# Editing a minibinder against an MmcQ/YjbR family protein

A loop tryptophan, with tyrosines close by, gives a distinctly aromatic character to one surface of the MmcQ/YjbR family DNA-binding protein from Bifidobacterium magnum. That surface was the target of a 68-residue helical minibinder. Every structure and outcome described here was computed, and none was measured.

Target sequence: MQPHFDTVSNMTTHTATRNGIIEYIGEHYSVDPEYLWKKYPDYAVFRHADNRKWFAIVMTVTAQQLHIAPDSIAGESVDIIDVKCDPDVNAALQGQPGFLPGYHMNHKNWITIMLDGRVPDEQIFELIDTSYDLTRR

Starting binder: MRSLVERLLRLLRLFLETGDERYLYEFNDLLNDNARRFSKKTEKYLIEASIRAWEEYERRRERERRRR

Modelled complex:
């Protein structure tokens, strides 16, 4: 007798936080993060095994470094992810909450996404998938 | 390979000399497009150099903003 089958809760436990993204990418692409910077030991780079191109970079930065809310900045940390993005899609997303010009990257081809919940998790994972495909070349 | 590293470092110098962020973008494109040609140590060095360049650029912009 099985009483607990109420929900096809086949949802993953992945949320689009730093750890959720690490788990998602590891499960879906078999890619583990690489930590390349002494000064920024938490910067996690995800790259293809064959061509070694980056498709995602998770970083912890301050709101001041992102040039958001400069008047009320208190040195608060925010997690972000950089992904490669089709330039037309990127341009369409700019101006929407949680999307910023690519931090330290080409602003046409890379987009920064805030990982603070304002961008839906599904959208973030879709953008990661797209970046993975765009960098396979 | 030595020529490629020299090109990358020249782009960072141009970025800092001109304040034109397009040189930094070109640096990142060239680095990523050639990622498999670098050892991890060389790539890490180049990435750290670009971050230092960006931080110096930001400090200059902050000083310029305050003086105005």
């Amino acid at each position: 007798m099985q009483p607990h089958f109420d929900t096809v809760s086949n949802m993953t436990t992945h949320t689009a936080t730093r750890n959720g993204i690490i788990e998602y990418i590891g499960e879906h692409y078999s890619v583990d993060p690489e930590y390349l910077w002494k000064k920024y030991p938490d910067y996690a780079v995800f790259r293809h095994a064959d061509n070694r191109k980056w498709f995602a970079i998770v970083m912890t930065v301050t709101a001041q470094q992102l040039h958001i809310a400069p008047d009320s900045i208190a040195g608060e940390s925010v997690d972000i992810i950089d992904v490669k993005c089709d330039p037309d899609v990127n341009a369409a997303l700019q101006g929407q909450p949680g999307f910023l010009p690519g931090y330290h990257m080409n602003h046409k081809n890379w987009i920064t996404i805030m990982l603070d919940g304002r961008v839906p998790d599904e959208q973030i994972f879709e953008l990661i998938d797209t970046s993975y495909d765009l960098t396979r070349r | 390979m030595r020529s490629l590293v020299e090109r990358l470092l020249r782009l960072l110098r141009l970025f800092l000399e001109t304040g034109d962020e397009r040189y930094l973008y070109e640096f990142n494109d060239l680095l990523n497009d050639n990622a498999r040609r670098f050892s991890k140590k060389t790539e890490k060095y180049l990435i750290e150099a670009s971050i230092r360049a960006w931080e110096e650029y930001e400090r200059r912009r902050e000083r310029e903003r305050r003086r105005r």

In the starting model, binder helix 3 lay against this tryptophan, target W37, and its neighbours L36 and Y40. Helix 2 ran along target residues N51 to W54 and H104 to H107. Both chains have a tryptophan numbered 54. Each mutant was made from, and compared with, the best design so far, called the working design.

## N28D

Engagement of the target by the N28D mutant was predicted to wane. Binder N28 had hydrogen-bonded to the backbone of target H104 and rested against M105. Aspartate lacks the amide's hydrogen-bond donor and adds a charge that may be unwelcome there, although the mutant could not be placed reliably enough to tell.

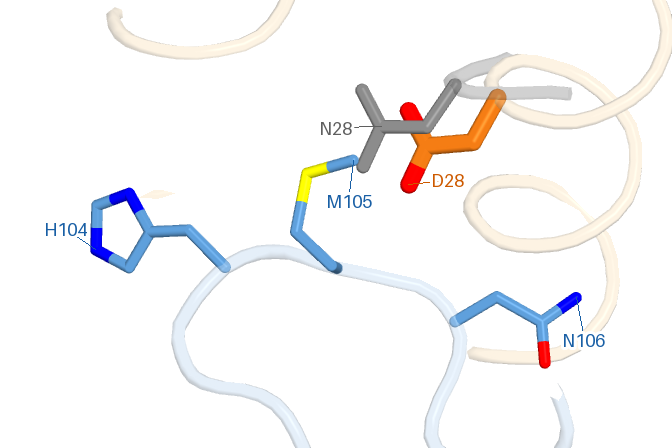
N28D near target H104, M105 and N106, with the old side chain gray, the new one orange and target residues blue. Dashes in these pictures mark polar contacts in a single prediction; the text follows the consensus of the predictions, so the two can differ.

## E21R

Modelling suggested that, upon E21R, the binder lost affinity for the target. Binder E21 had only grazed target H107, and the mutant gave no trustworthy bound arrangement. So marginal a contact did not explain the cost of reversing the charge.

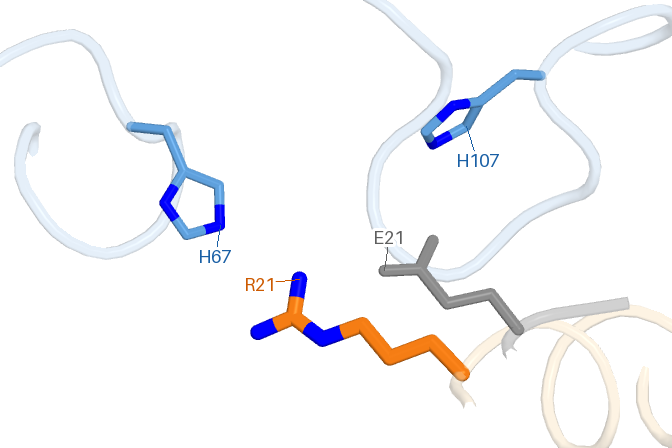
E21R with target H67 and H107.

## K44Q

The K44Q edit left the binder's predicted hold neither appreciably tighter nor looser, and it was not kept. Binder K44 had lain against target L36 and W37 and hydrogen-bonded to the L36 backbone. Glutamine merely brushed L36, which suggested that the lysine's contacts contributed little.

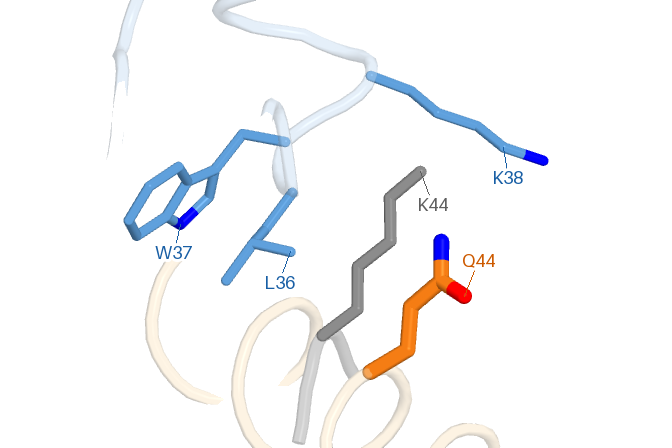
K44Q beside target L36, W37 and K38.

## N28I, I47V and I51V

With N28I, I47V and I51V, predicted binding held about steady, so the starting sequence remained the working design. Binder I28 stayed against target M105 but lost the bond to the H104 backbone. The valines preserved the aromatic packing, V47 with target W37 and W54, and V51 with target W37 and Y40. Elsewhere, binder E43 gained a hydrogen bond to target W54, while binder K40 approached the like-charged target R52. Gains and losses may have cancelled.

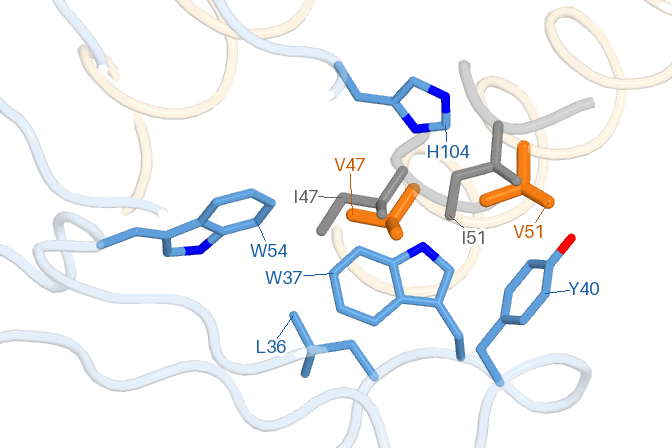
I47V and I51V among target L36, W37, Y40, W54 and H104.

## N32K, I51L and E55R

When N32K, I51L and E55R were modelled, the complex was greatly destabilized, and its geometry became uncertain. Binder N32 had bonded to the backbone of target W54, binder I51 had sat against target W37 and Y40, and binder E55 had formed a salt bridge with target K39. The new positive charges might have been repelled by target K53 and K39, but no edit was isolated.

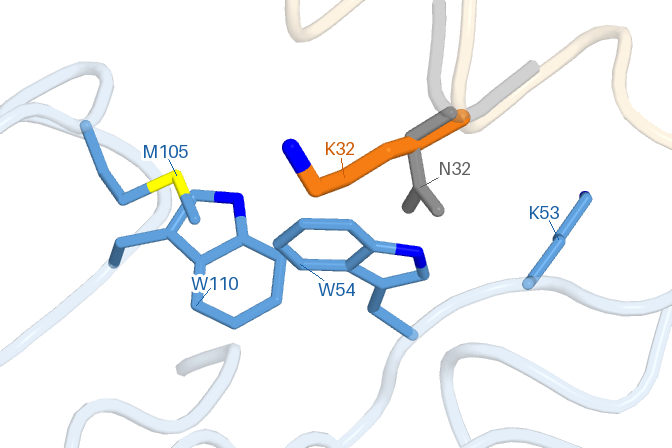
N32K with target K53, W54, M105 and W110.

## K44R

The K44R mutant roughly matched the working design in computed affinity and was set aside. Arginine found no lasting contact to replace those of the lysine with target L36 and W37, while binder I47 settled against L36. As with glutamine, the position appeared tolerant.

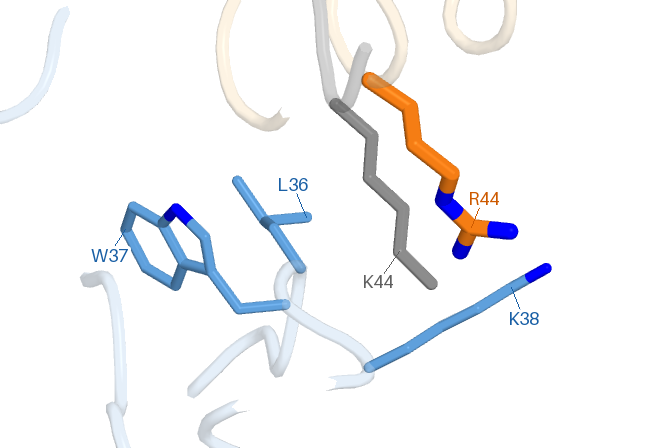
K44R beside target L36, W37 and K38.

## N32E, K44V and W54Y

Engagement of the target by the mutant carrying N32E, K44V and W54Y was predicted to decline, and no dependable placement emerged. Binder W54 had both packed against and hydrogen-bonded to target H104, and binder N32 had offered a neutral amide to the backbone of target W54. Either replacement seemed a likelier cause than the edit at the tolerant position 44, though valine was never tested there alone.

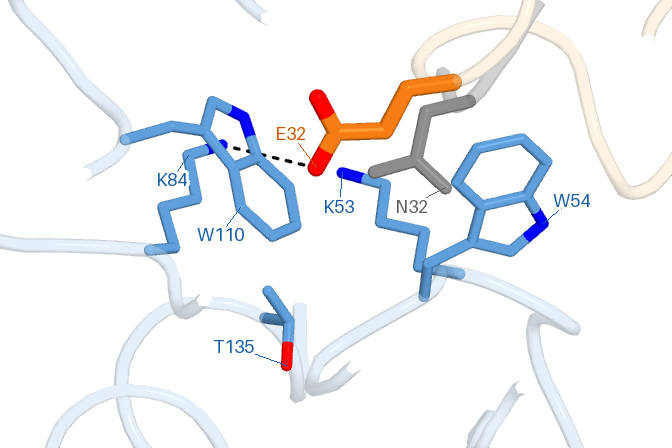
N32E with target K53, W54, K84, W110 and T135.

## L31Y and I47A

Modelling suggested that, upon L31Y and I47A, the binder gained a great deal of affinity, and this mutant became the working design. Binder L31 had made no consistent contact, whereas tyrosine reached target W54. Binder A47 gave up the isoleucine's contact with that residue, but nestled against target L36 and W37 and hydrogen-bonded to W37 through its own backbone.

Binder R36 also gained a main-chain bond with target N51, and binder E43 a salt bridge with target R52. A larger side chain on one helix and a smaller one on the other may have let the pair seat more closely, but their contributions could not be separated.

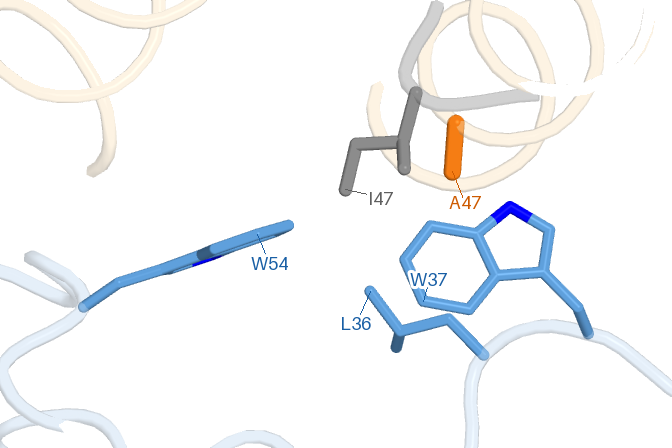
I47A with target L36, W37 and W54.

## N32D

The N32D edit made the predicted hold much looser. Aspartate kept the bond to the target W54 backbone and the packing with K53, and even added a salt bridge to target K84. However, packing against target W54 disappeared, as did a hydrogen bond from binder R61 to target H67. The new ion pair perhaps failed to repay the cost of stripping water from a carboxylate.

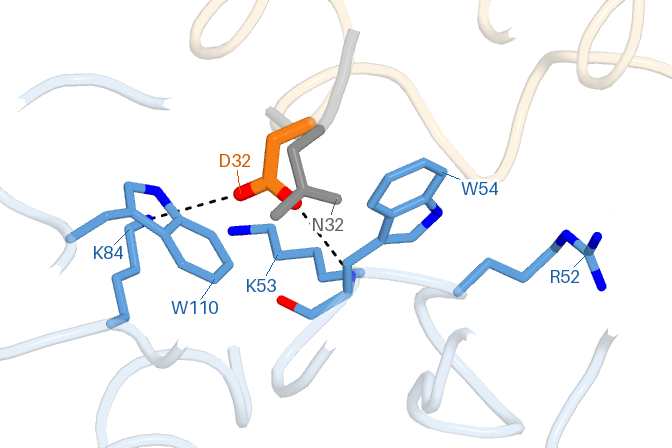
N32D among target R52, K53, W54, K84 and W110.

## Y25D, N32Q and I51L

With Y25D, N32Q and I51L, predicted binding weakened. The ring of binder Y25 had covered target H104 to H107, with a hydrogen bond to H107, but aspartate touched only N106, and binder E21 took up contact with target H107. Binder Q32 preserved the bond to the target W54 backbone, while binder L51 extended its packing to target Y43. Loss of the ring was the most plausible cause, although it was not isolated.

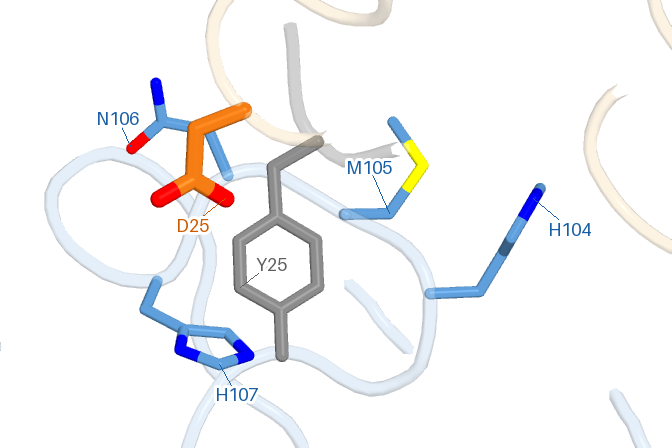
Y25D beside target H104, M105, N106 and H107.

## N28Y, R36A and E55A

When N28Y, R36A and E55A were modelled, the complex was destabilized. Binder Y28 traded the bond to the target H104 backbone for packing against target W54. Binder A55 lost the glutamate's salt bridge to target K39 and hydrogen bond to Y40. Either edit could have been responsible. Binder A36 retained the contacts with target N51, which evidently did not need a long side chain.

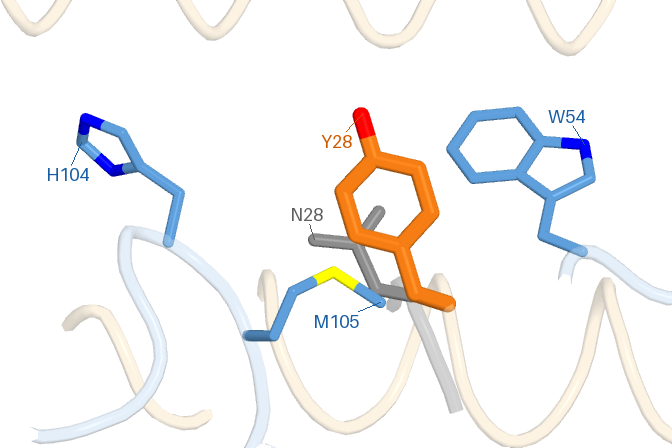
N28Y with target W54, H104 and M105.

## D29M and R61E

For the mutant with D29M and R61E, computed affinity fell far below that of the working design, and no credible binding mode was found. Binder D29 had hydrogen-bonded to target N106, and binder R61 to target H67. Methionine is a poor hydrogen-bond partner and glutamate reverses the arginine's charge, so either or both may have broken a useful polar link.

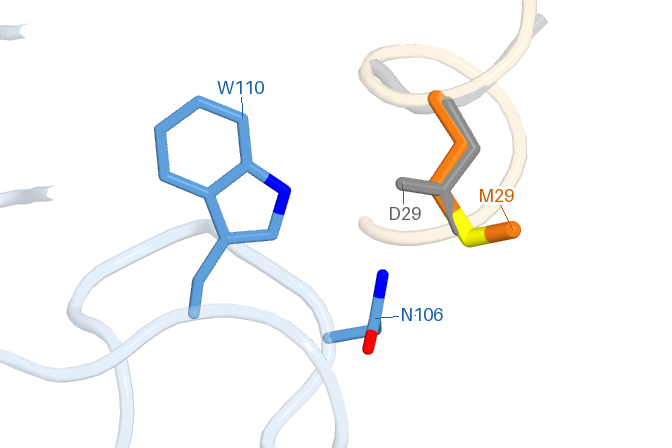
D29M near target N106 and W110, with the mutant laid onto the earlier design's pose.

## D29Y, N32D and E55Y

Engagement of the target by the D29Y, N32D and E55Y mutant was predicted to drop sharply, leaving its position unresolved. N32D had been very costly alone and might have sufficed. The tyrosines also displaced the acidic partners of target N106 and K39, but their share of the loss was unknown.

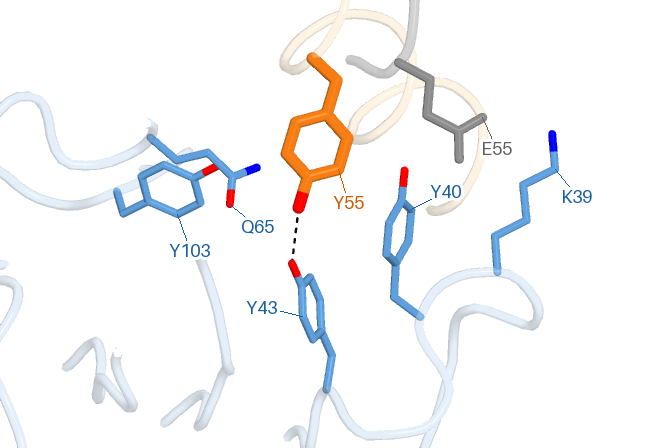
E55Y with target K39, Y40, Y43, Q65 and Y103.

## E21Q, A47G and E48S

Modelling suggested that, upon E21Q, A47G and E48S, the binder lost much of its affinity. None of the new residues stayed in touch with the target. Binder E21 and E48 had had little contact to lose, whereas binder A47 had fitted against target L36 and W37. Glycine was therefore the likeliest cause, since it removes the methyl group and tends to loosen helices.

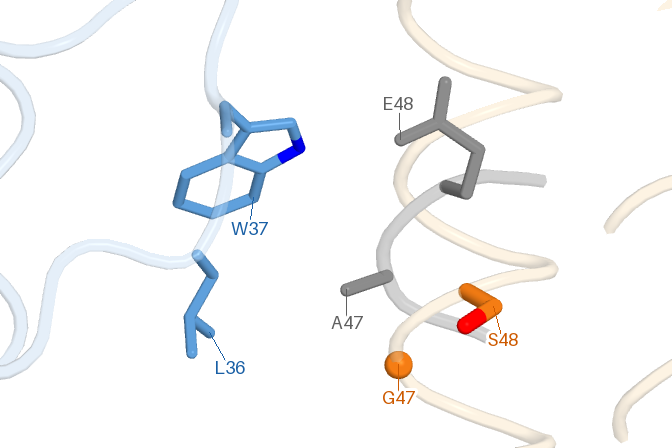
A47G and E48S beside target L36 and W37.

## R36E

The R36E edit tightened the predicted hold and was carried forward. Glutamate kept the arginine's packing and main-chain bond with target N51. Elsewhere, binder A35 met target K53, and binder E58 gained a hydrogen bond to target H104. Because the contacts at position 36 were unchanged, the benefit may have been electrostatic, an acid suiting the neighbourhood of target R52 and K53 better than another positive charge.

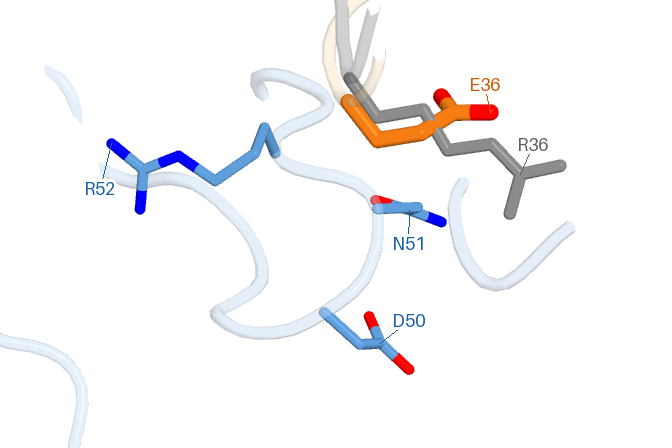
R36E with target D50, N51 and R52.

## E58D

With E58D, predicted binding improved, and the edit joined the working design. Glutamate had hydrogen-bonded to target H104; the shorter aspartate bonded to both Y103 and H104 and lay against the histidine. Binder N28 switched its bonding from the target H104 backbone to the N106 backbone and W110, and binder D29 reached target N109. A less flexible acid may have fitted this loop more snugly, outweighing the lost contact between binder A35 and target K53.

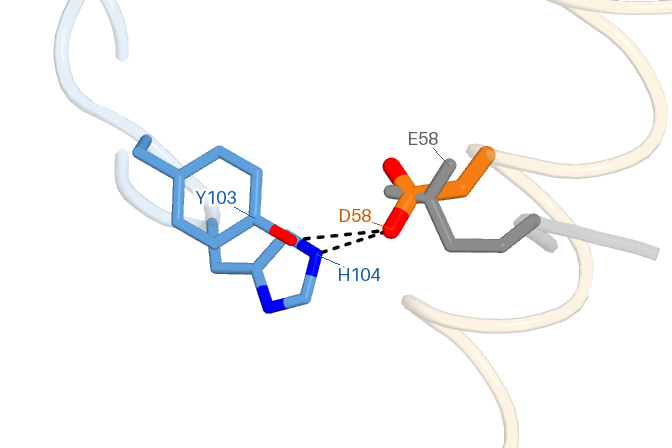
E58D beside target Y103 and H104.

## Y25D and K44R

When Y25D and K44R were modelled, the complex was strongly destabilized and the binder shifted. Binder D25 bonded to target N106 and N109 but lost the tyrosine's contacts with M105 and H107. Binder N28 lost its grip on target M105, N106 and W110, and binder R44 came near the like-charged target K38. New contacts from binder E21 did not compensate. Since K44R alone had been neutral in an earlier background, suspicion again fell on removal of the ring.

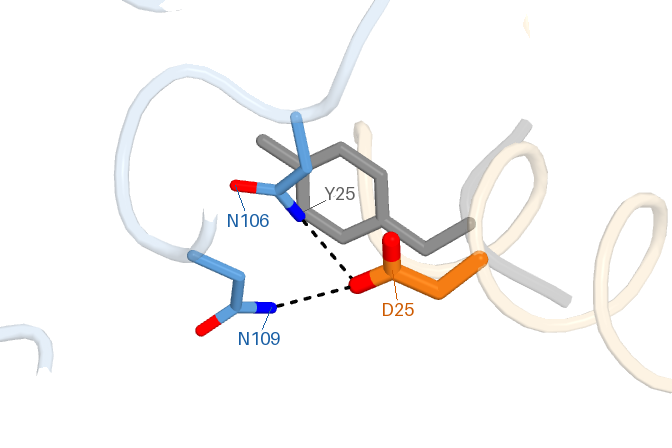
Y25D near target N106 and N109, with the old binder laid onto the new pose.

## N32Q, E43D and K44R

For the mutant with N32Q, E43D and K44R, computed affinity rose above that of the working design, and all three edits were kept. Binder Q32 left target K53 but maintained its packing and backbone bond with target W54. Binder D43 kept the salt bridge to target R47 without the glutamate's closeness to target E34, and binder R44 leaned on target L36. Binder Y31 gained hydrogen bonds to target R47 and W54, while binder N28 lost its bond to target W110. Relief of charge repulsion may have helped, but no single edit could be credited.

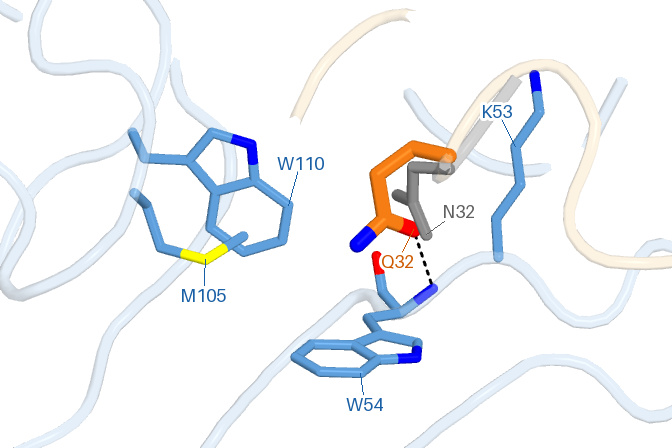
N32Q with target K53, W54, M105 and W110.

## The resulting design and what the target favored

The best design combined L31Y, N32Q, R36E, E43D, K44R, I47A and E58D. It was predicted to bind far better than the starting binder, and its interface was modelled with confidence.

Final binder: MRSLVERLLRLLRLFLETGDERYLYEFNDLYQDNAERFSKKTDRYLAEASIRAWEEYDRRRERERRRR

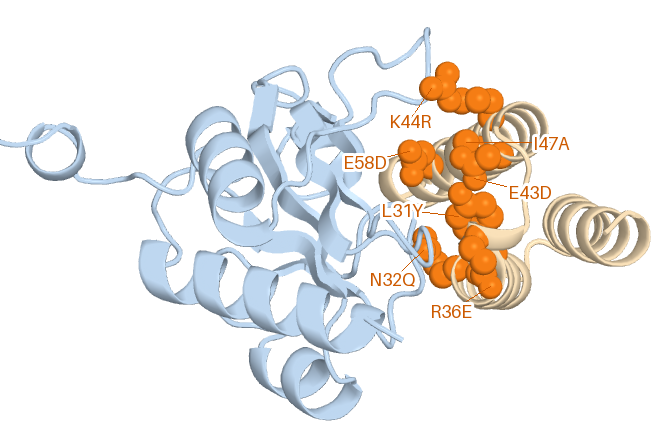
The whole final complex, with the target pale blue, the binder pale orange and side chains that differ from the start as orange spheres.

On binder helix 2, the predictions favored tyrosine at 25 against the target's H107 loop, and tyrosine at 31 against target W54. They favored a neutral amide at 32 for the backbone of that tryptophan, and glutamate at 36 near target R52. Small polar side chains at 28 and 29 bonded to target N106, although isoleucine at 28 was tolerated in one combination.

On helix 3, the predictions favored alanine at 47 against target L36 and W37, in company with binder Y31, and an aliphatic residue at 51 among the target's aromatic rings. Binder W54 covered target H104, and acids at 43, 55 and 58 met target R47, K39 and the Y103–H104 pair, respectively, with aspartate preferred at 58. Position 44 was comparatively permissive.

The models argued most directly against aspartate at binder positions 28 and 32 and arginine at 21. Less directly, through combined edits, they disfavored other charges at 32, aspartate at 25, glycine at 47, and replacement of the binder's polar contacts at D29, E55 and R61.